Nanobody swaps against Gene 25-like lysozyme

The starting design is a nanobody that lies along a strand of its target, Gene 25-like lysozyme from Eubacteriales. All structures here are computed, and each swap's effect is inferred from the modelled interface rather than measured.

Target sequence: MSLLGSDLSGEVNLRGDFGCITGLANLEAAIKRRLATPKGALFSHPEYGNPAWELIGENIDEVWVGRVCAALQECLEQEPRIRAIKITPYLYEGERLIRFNIAYQVISEQTAANLVWEVPLSGLS

Starting nanobody: QVQLVESGGGLVQVGGSLRLSCVVSGSLFRFRPVGWYRQAPGKRREMVADIDPDDDTNYAGSVKGRFTISRDNAKKTSYLQMNNVKPEDTGVYYCRLGDSDRYWGQGTQVTVSS

This is the structural model for those sequences.
């Protein structure tokens, strides 16, 4: 039995069938939605979301990088289906971005997974 | 703004050991990969080892098991420990900061004598 659950796709009208998203895909989508939502954007859930969005536009230095890592950690700690969150920033001058590599373990599957959260360097130099 | 200075090169006997250092000036060192490269006379510059911000390492086949790359973010320094050196390890050793060719040190000479 999977603890993750299933979700419905929007394809019912085309074939009369529901497309199901696997429990792992549902979890990844939920994490992506949480990361994409600025903290405070949901009126009824003011603690939901990613506080890192309010840091966009500030000067990029080592303090800023640490604050973004902490914000991303806070956001992902709200997700009970994952653990062992590790956030590693990488500065890519060639691509003109800073990439936060987000590694975590899915508790029910005992598997590792990764996501990225990127900030462009344009306009910050 | 960013400057890299290699040190620790010199003369070493075959089978001996040497530790190279690359001190980086500037900010954001710990978020950039560091690479060590070498160039023998008449040859192209080749990768020796690299280490990324999460401490994952890669080595050229010719040095794997003999050389160890490390980094100390507090000192903004990368080290290349060279053990059991061979004559073919002779060359100028350079460090590179980042994922582009923009930031290189001036190099340190390593000469392995028999």
């Amino acid at each position: 039995m999977s603890l993750l659950g299933s979700d419905l796709s929007g394809e019912v009208n085309l074939r009369g069938d529901f497309g199901c998203i696997t429990g792992l895909a549902n979890l990844e989508a939920a994490i992506k939605r949480r990361l994409a939502t600025p903290k405070g954007a949901l009126f009824s859930h003011p603690e939901y979301g990613n506080p890192a969005w309010e840091l966009i536009g500030e000067n990029i230095d080592e303090v800023w990088v640490g604050r973004v890592c902490a914000a991303l950690q806070e956001c992902l700690e709200q997700e009970p289906r994952i653990r062992a969150i590790k956030i590693t920033p990488y500065l890519y001058e060639g691509e003109r971005l800073i990439r936060f590599n987000i590694a975590y373990q899915v508790i029910s599957e005992q598997t590792a997974a990764n996501l990225v959260w990127e900030v462009p360097l344009s306009g910050l130099s | 703004q960013v400057q890299l200075v290699e040190s620790g090169g010199g003369l070493v006997q075959v089978g001996g050991s040497l530790r190279l250092s690359c001190v980086v000036s500037g900010s954001l060192f710990r978020f950039r990969p560091v690479g060590w490269y070498r160039q023998a006379p008449g040859k192209r510059r080749e990768m020796v080892a690299d280490i990324d911000p999460d401490d994952d390492t890669n080595y050229a086949g010719s040095v794997k098991g003999r050389f160890t790359i490390s980094r100390d973010n507090a000192k903004k320094t990368s080290y290349l420990q060279m053990n059991n050196v061979k004559p073919e390890d002779t060359g100028v050793y350079y460090c590179r900061l980042g994922d582009s060719d923009r930031y290189w040190g001036q190099g340190t000479q390593v000469t392995v004598s028999s």

Residues are numbered sequentially along each chain. In the binder's CDR1, Leu28 rests against target Asp61, Glu62 and Leu91, and hydrogen-bonds to Glu62 through its backbone. Phe31 meets target Glu62, Val65 and Pro89 and forms a backbone-to-backbone hydrogen bond with Leu91, while Arg32 touches Leu91 and makes a salt bridge with Glu93. In CDR2, Asp52 and Pro53 lean on target Tyr90, and Asp54 hydrogen-bonds to it beside Thr88. In CDR3, Asp99 lies against target Tyr92 and bonds to the backbone of Glu93, close to that residue's negative charge.

Every swap is in the binder. Each design is built from and compared with the parent sequence, meaning the best one so far.

1. Q: What does Arg30Ala + Asp54Gln + Tyr103His do?

A: Predicted binding is about the same, so the parent sequence stays. Ala30 gives up a faint contact with target Glu62. Gln54 keeps the hydrogen bond to target Tyr90 and adds one to Thr88, while His103 bonds to Glu93. Together, these extra bonds bring no clear gain.

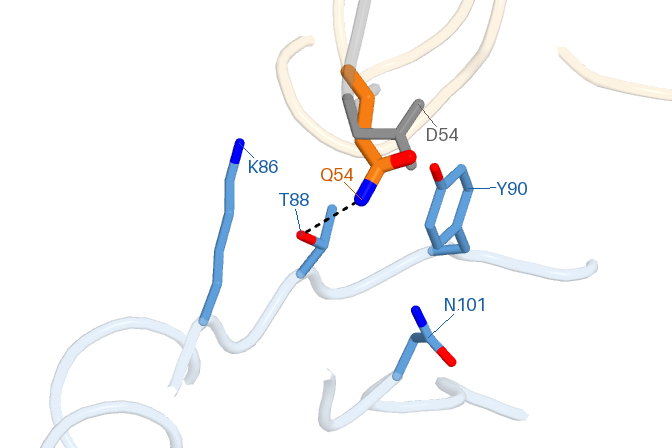
Asp54Gln near target Lys86, Thr88 and Tyr90, with the old side chain gray, the new one orange and target residues blue. Here and below, any dashes link polar atoms that lie close in one sampled model; some don't hold up in repeat predictions, and the text doesn't count them.

2. Q: How does Arg32Lys + Asp52Asn + Asp99Ile fare?

A: This design is predicted to bind much more weakly and is dropped. It has no reliable placement, so its contacts cannot be read. The swaps alter the residues meeting target Glu93, Tyr90 and Tyr92 all at once, and none can be singled out.

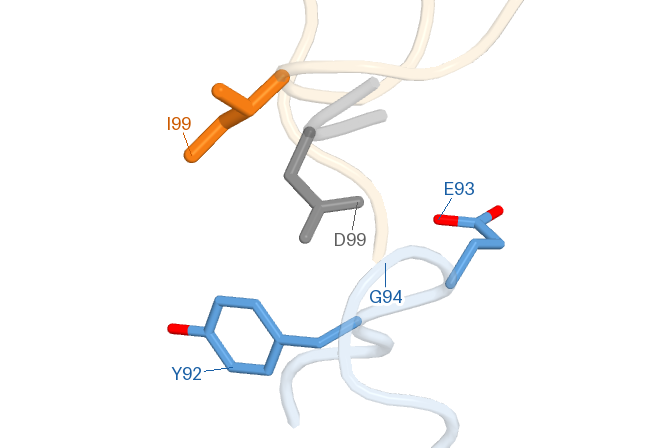
Asp99Ile, laid onto the earlier design's pose, with target Tyr92, Glu93 and Gly94.

3. Q: What follows from Leu28Phe + Arg30Gln + Asp56Asn?

A: The nanobody is predicted to bind more tightly, and this becomes the parent sequence. Phe28 keeps leucine's contacts with target Asp61, Glu62 and Leu91, perhaps covering them better with its broad ring. Gln30 turns a faint contact with Glu62 into a hydrogen bond. Asn56 now grazes target Tyr90, although binder Asp54 loses its bond there. The credit belongs to the set.

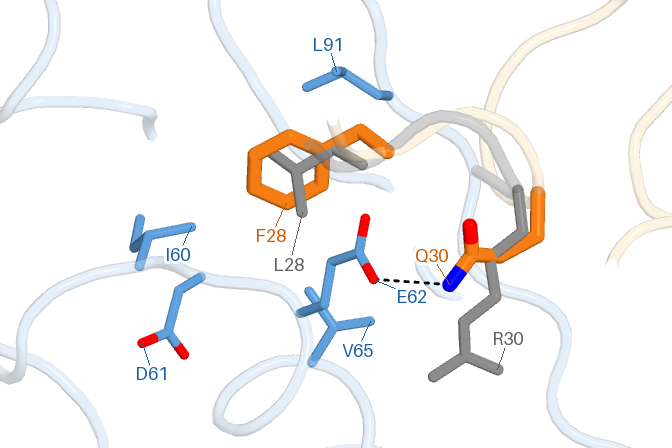
Leu28Phe and Arg30Gln with target Ile60, Asp61, Glu62, Val65 and Leu91.

4. Q: What is the effect of Tyr103Phe?

A: Predicted binding hardly moves, and the swap is not kept. Either ring at this CDR3 position only brushes target Glu93, suggesting that the hydroxyl contributes little. Elsewhere, binder Phe28 gains contact with target Ile60.

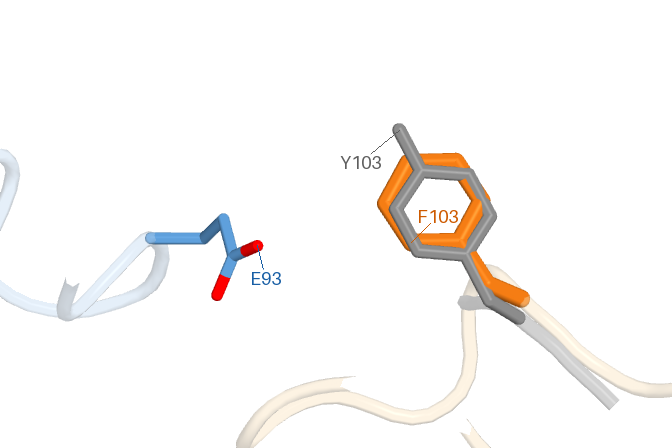
Tyr103Phe beside target Glu93.

5. Q: And Tyr103Glu?

A: The design is predicted to bind more weakly, so Tyr103 stays. Glutamate loses the light contact with target Glu93. Since phenylalanine is tolerated, the likely cost is losing the ring or bringing negative charge toward an acidic loop.

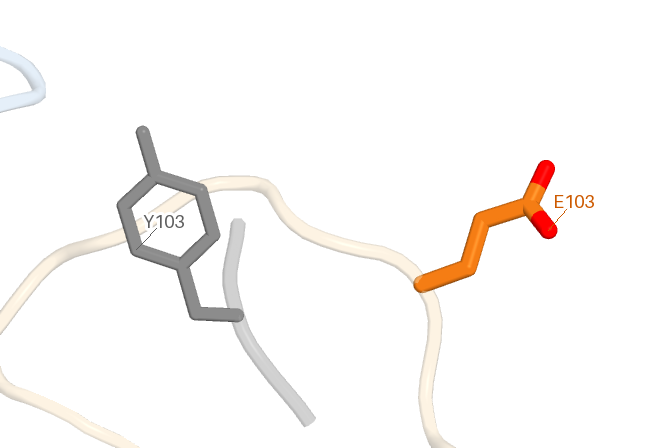
Tyr103Glu, with the old binder laid onto the new pose and no target residue close enough to draw.

6. Q: What happens with Pro53Ala?

A: Weaker binding is predicted, and proline is retained. Alanine still touches target Tyr90, but neighboring binder Asp52 loses the hydrogen bond it makes to that tyrosine in the parent sequence. Proline's rigid ring may hold CDR2 in the shape this bond needs.

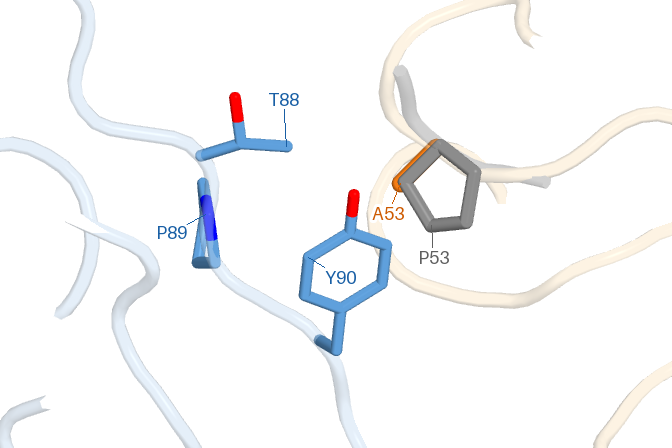
Pro53Ala with target Thr88, Pro89 and Tyr90.

7. Q: Where does Phe28Leu + Gln30Arg + Arg32Met lead?

A: It is predicted to bind more weakly and is set aside. Leu28 loses its contact and backbone bond with target Glu62, though Arg30 forms a salt bridge there. Met32 still touches target Leu91 but, being uncharged, cannot pair with Glu93. The bond from binder Asp52 to target Tyr90 also goes, and binder Arg102 nears the like-charged target Arg96. With two swaps undoing earlier changes, the lost salt bridge cannot take all the blame.

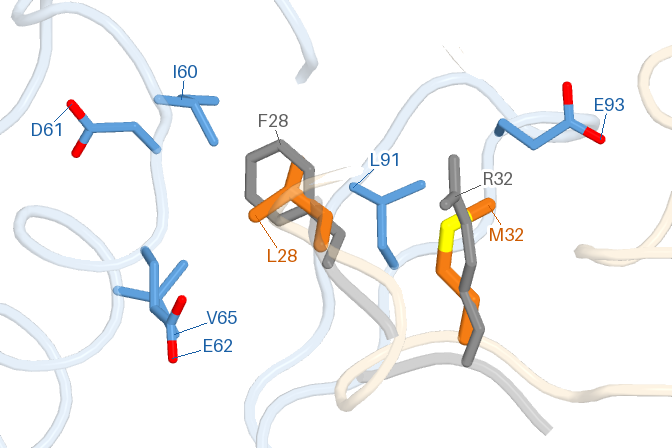
Phe28Leu and Arg32Met with target Asp61, Glu62, Leu91 and Glu93.

8. Q: What does Pro53His do?

A: Predicted binding is much weaker, so the parent sequence stands. Proline sits against target Tyr90, whereas the histidine design finds no dependable position. Both alanine and histidine give up proline's backbone constraint, and the larger histidine may also crowd the target strand.

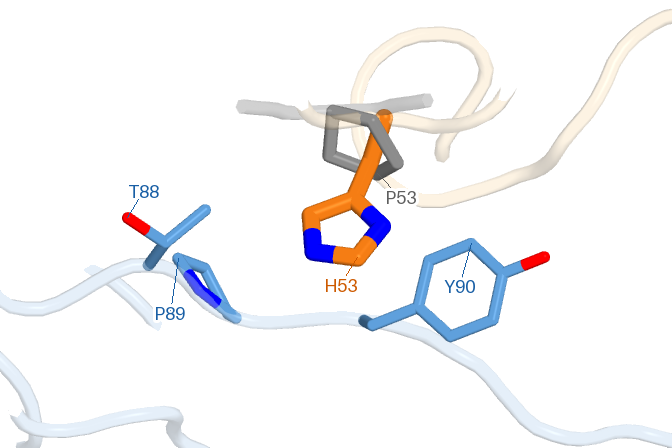
Pro53His with target Thr88, Pro89 and Tyr90.

9. Q: How does Phe28Ile + Phe29Tyr + Tyr103Thr compare?

A: This combination is predicted to bind far more weakly and is discarded. Its placement is too uncertain to show contacts. Phe29 and Tyr103 only skim the target in the parent sequence, so suspicion falls on replacing Phe28's ring, beside target Glu62 and Leu91, with a branched side chain. That remains an inference.

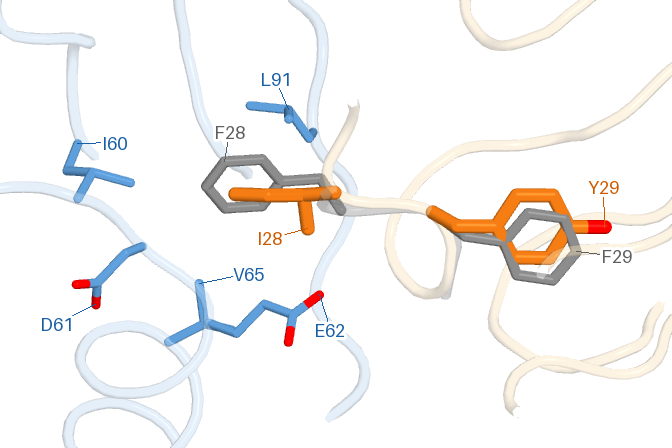
Phe28Ile and Phe29Tyr with target Ile60, Asp61, Glu62, Val65 and Leu91.

10. Q: What comes of Phe28Lys + Pro53Val + Asn56Trp?

A: Much weaker binding is predicted, with no trustworthy arrangement of the complex, and nothing is carried forward. Lysine might seem suited to target Asp61 and Glu62, but position 28 also covers nonpolar Leu91. The design also removes the sensitive Pro53 and adds bulk near target Tyr90, so the cause is unresolved.

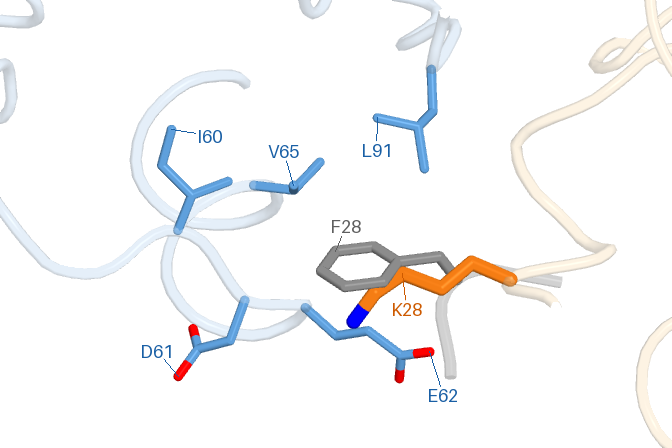
Phe28Lys with target Ile60, Asp61, Glu62, Val65 and Leu91.

11. Q: What is the effect of Ser100Thr?

A: The design is predicted to bind more tightly and becomes the parent sequence. Serine at this CDR3 position makes no lasting contact, while threonine rests against target Glu93. Its extra methyl group probably supplies a little more surface for the fit.

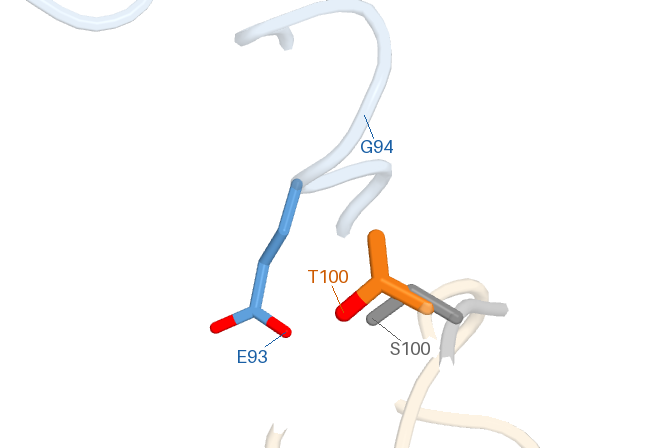
Ser100Thr with target Glu93 and Gly94.

12. Q: What happens with Asp52Leu + Asn56Asp + Thr100Ser?

A: The nanobody is predicted to bind much more weakly, and the swaps are dropped. Leu52 touches target Tyr90 but cannot make aspartate's hydrogen bond. Asp56 loses its light contact with Tyr90, and Ser100 only grazes target Glu93. Two other links in the parent sequence vanish: binder Asp54's salt bridge with target Lys86, and binder Asp99's bond to the target Gly94 backbone. The losses span both CDR2 and CDR3.

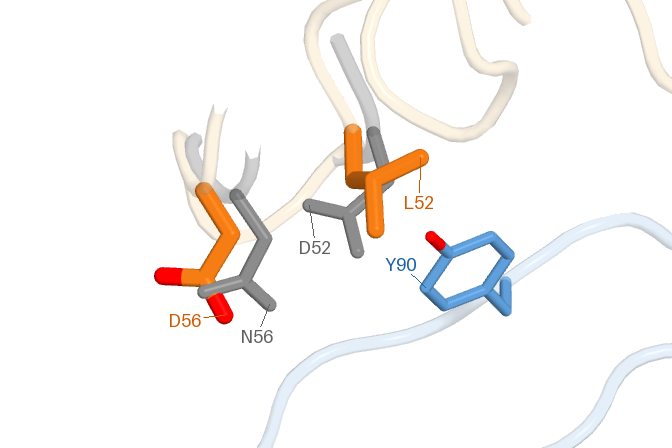
Asp52Leu and Asn56Asp around target Tyr90.

13. Q: What does Asp99Ile do alone?

A: Predicted binding is far weaker, so Asp99 stays. Isoleucine keeps the contact with target Tyr92 but loses the hydrogen bonds to the Glu93 and Gly94 backbone. Binder Thr100 shifts from target Glu93 to Glu95, and binder Asp101 comes against the like-charged Glu93. Aspartate's bonds apparently outweigh its own repulsion from Glu93. This swap may also account for much of the loss in design 2.

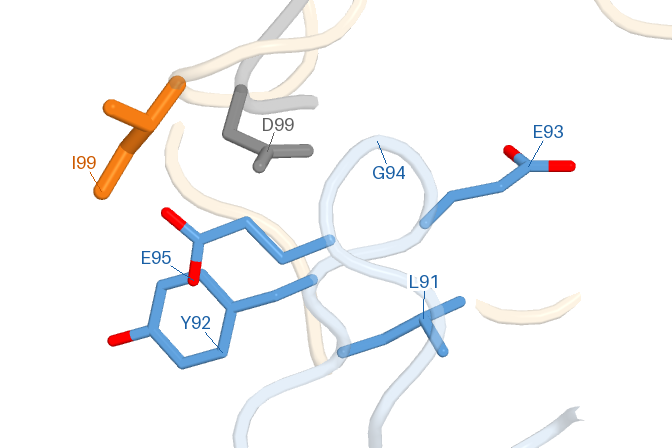
Asp99Ile beside target Leu91 through Glu95.

14. Q: How does Asp54Ser + Asp99Asn + Thr100Ser fare?

A: It is predicted to bind much more weakly and is not kept. Ser54 hydrogen-bonds to target Tyr90 but gives up the Lys86 salt bridge and the Thr88 contact. Ser100 loses touch with target Glu93. Asn99 stays against target Tyr92 yet, like isoleucine, lacks the backbone bonds. This suggests the loop prefers a carboxylate, a stronger hydrogen-bond acceptor than an amide, though the other swaps may share the cost.

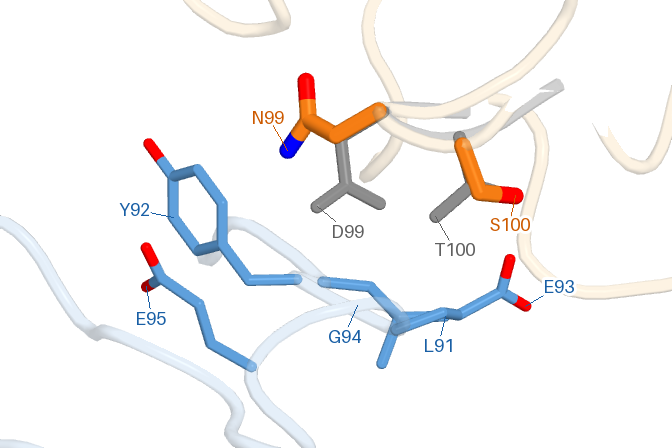
Asp99Asn and Thr100Ser beside target Leu91 through Glu95.

15. Q: What follows from Pro33Ile?

A: Tighter binding is predicted, making this the parent sequence. Neither residue at this CDR1 position makes lasting contact with the target, so contacts do not explain the gain. An indirect effect on loop shape is possible.

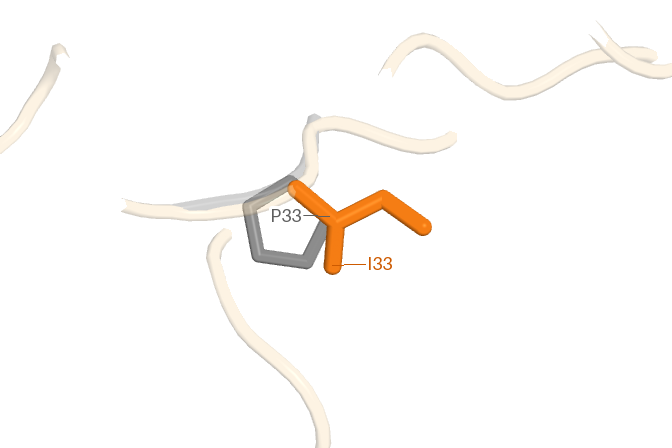
Pro33Ile, with no target residue close enough to draw.

16. Q: What does Phe29His + Asp52Glu + Asp54Trp do?

A: This design is predicted to bind far more weakly and is set aside, with no convincing placement. His29 replaces a ring that only brushes target Glu62. Glu52 lengthens the side chain that bonds to target Tyr90, and bulky Trp54 removes the charge that pairs with Lys86. Any of these could contribute.

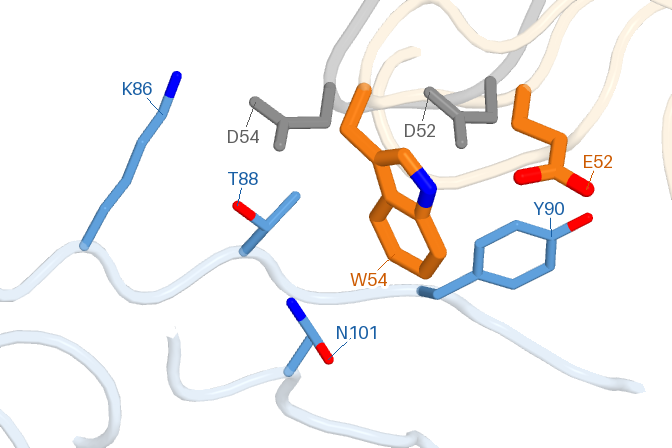
Asp54Trp and Asp52Glu near target Lys86, Thr88 and Tyr90.

Design 15 is the best overall, carrying Leu28Phe + Arg30Gln + Pro33Ile + Asp56Asn + Ser100Thr. It is predicted to bind much more tightly than the start, with moderate confidence in the modelled interface.

Final nanobody: QVQLVESGGGLVQVGGSLRLSCVVSGSFFQFRIVGWYRQAPGKRREMVADIDPDDNTNYAGSVKGRFTISRDNAKKTSYLQMNNVKPEDTGVYYCRLGDTDRYWGQGTQVTVSS

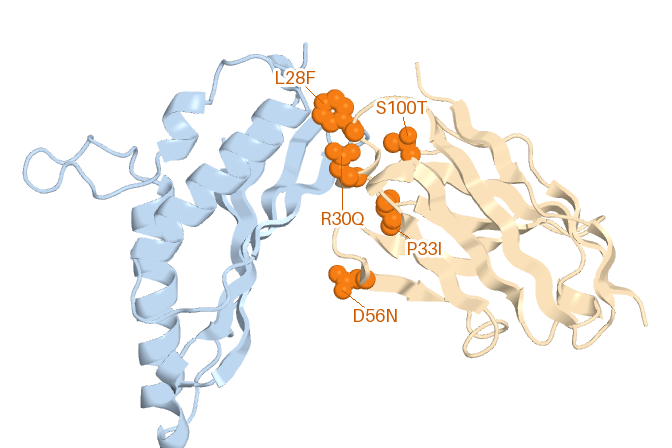
The whole final complex, with the target pale blue, the binder pale orange and side chains that differ from the start as orange spheres.

So what does this target want? In CDR1, the predictions favor aromatic Phe28 over target Ile60 to Glu62 and Leu91, with polar Gln30 bonding to Glu62, although their benefit appears only as a set with Asn56. Phe31, never varied, links the target's helix and strand, and positive Arg32 pairs with Glu93. Ile33 is favored without a direct contact.

In CDR2, they favor Asp52 bonding to target Tyr90, rigid Pro53 beside it and Asp54 pairing with Lys86, though glutamine at 54 is tolerated in one combination. In CDR3, they favor Asp99 bonding to the target's Glu93 and Gly94 backbone, with small, branched Thr100 against Glu93.

The clearest predicted penalties come from replacing binder Pro53, making position 99 nonpolar or putting an acid at 103. Combinations that replace Phe28, Arg32 or Asp52 also fare poorly, though those swaps are never tested alone.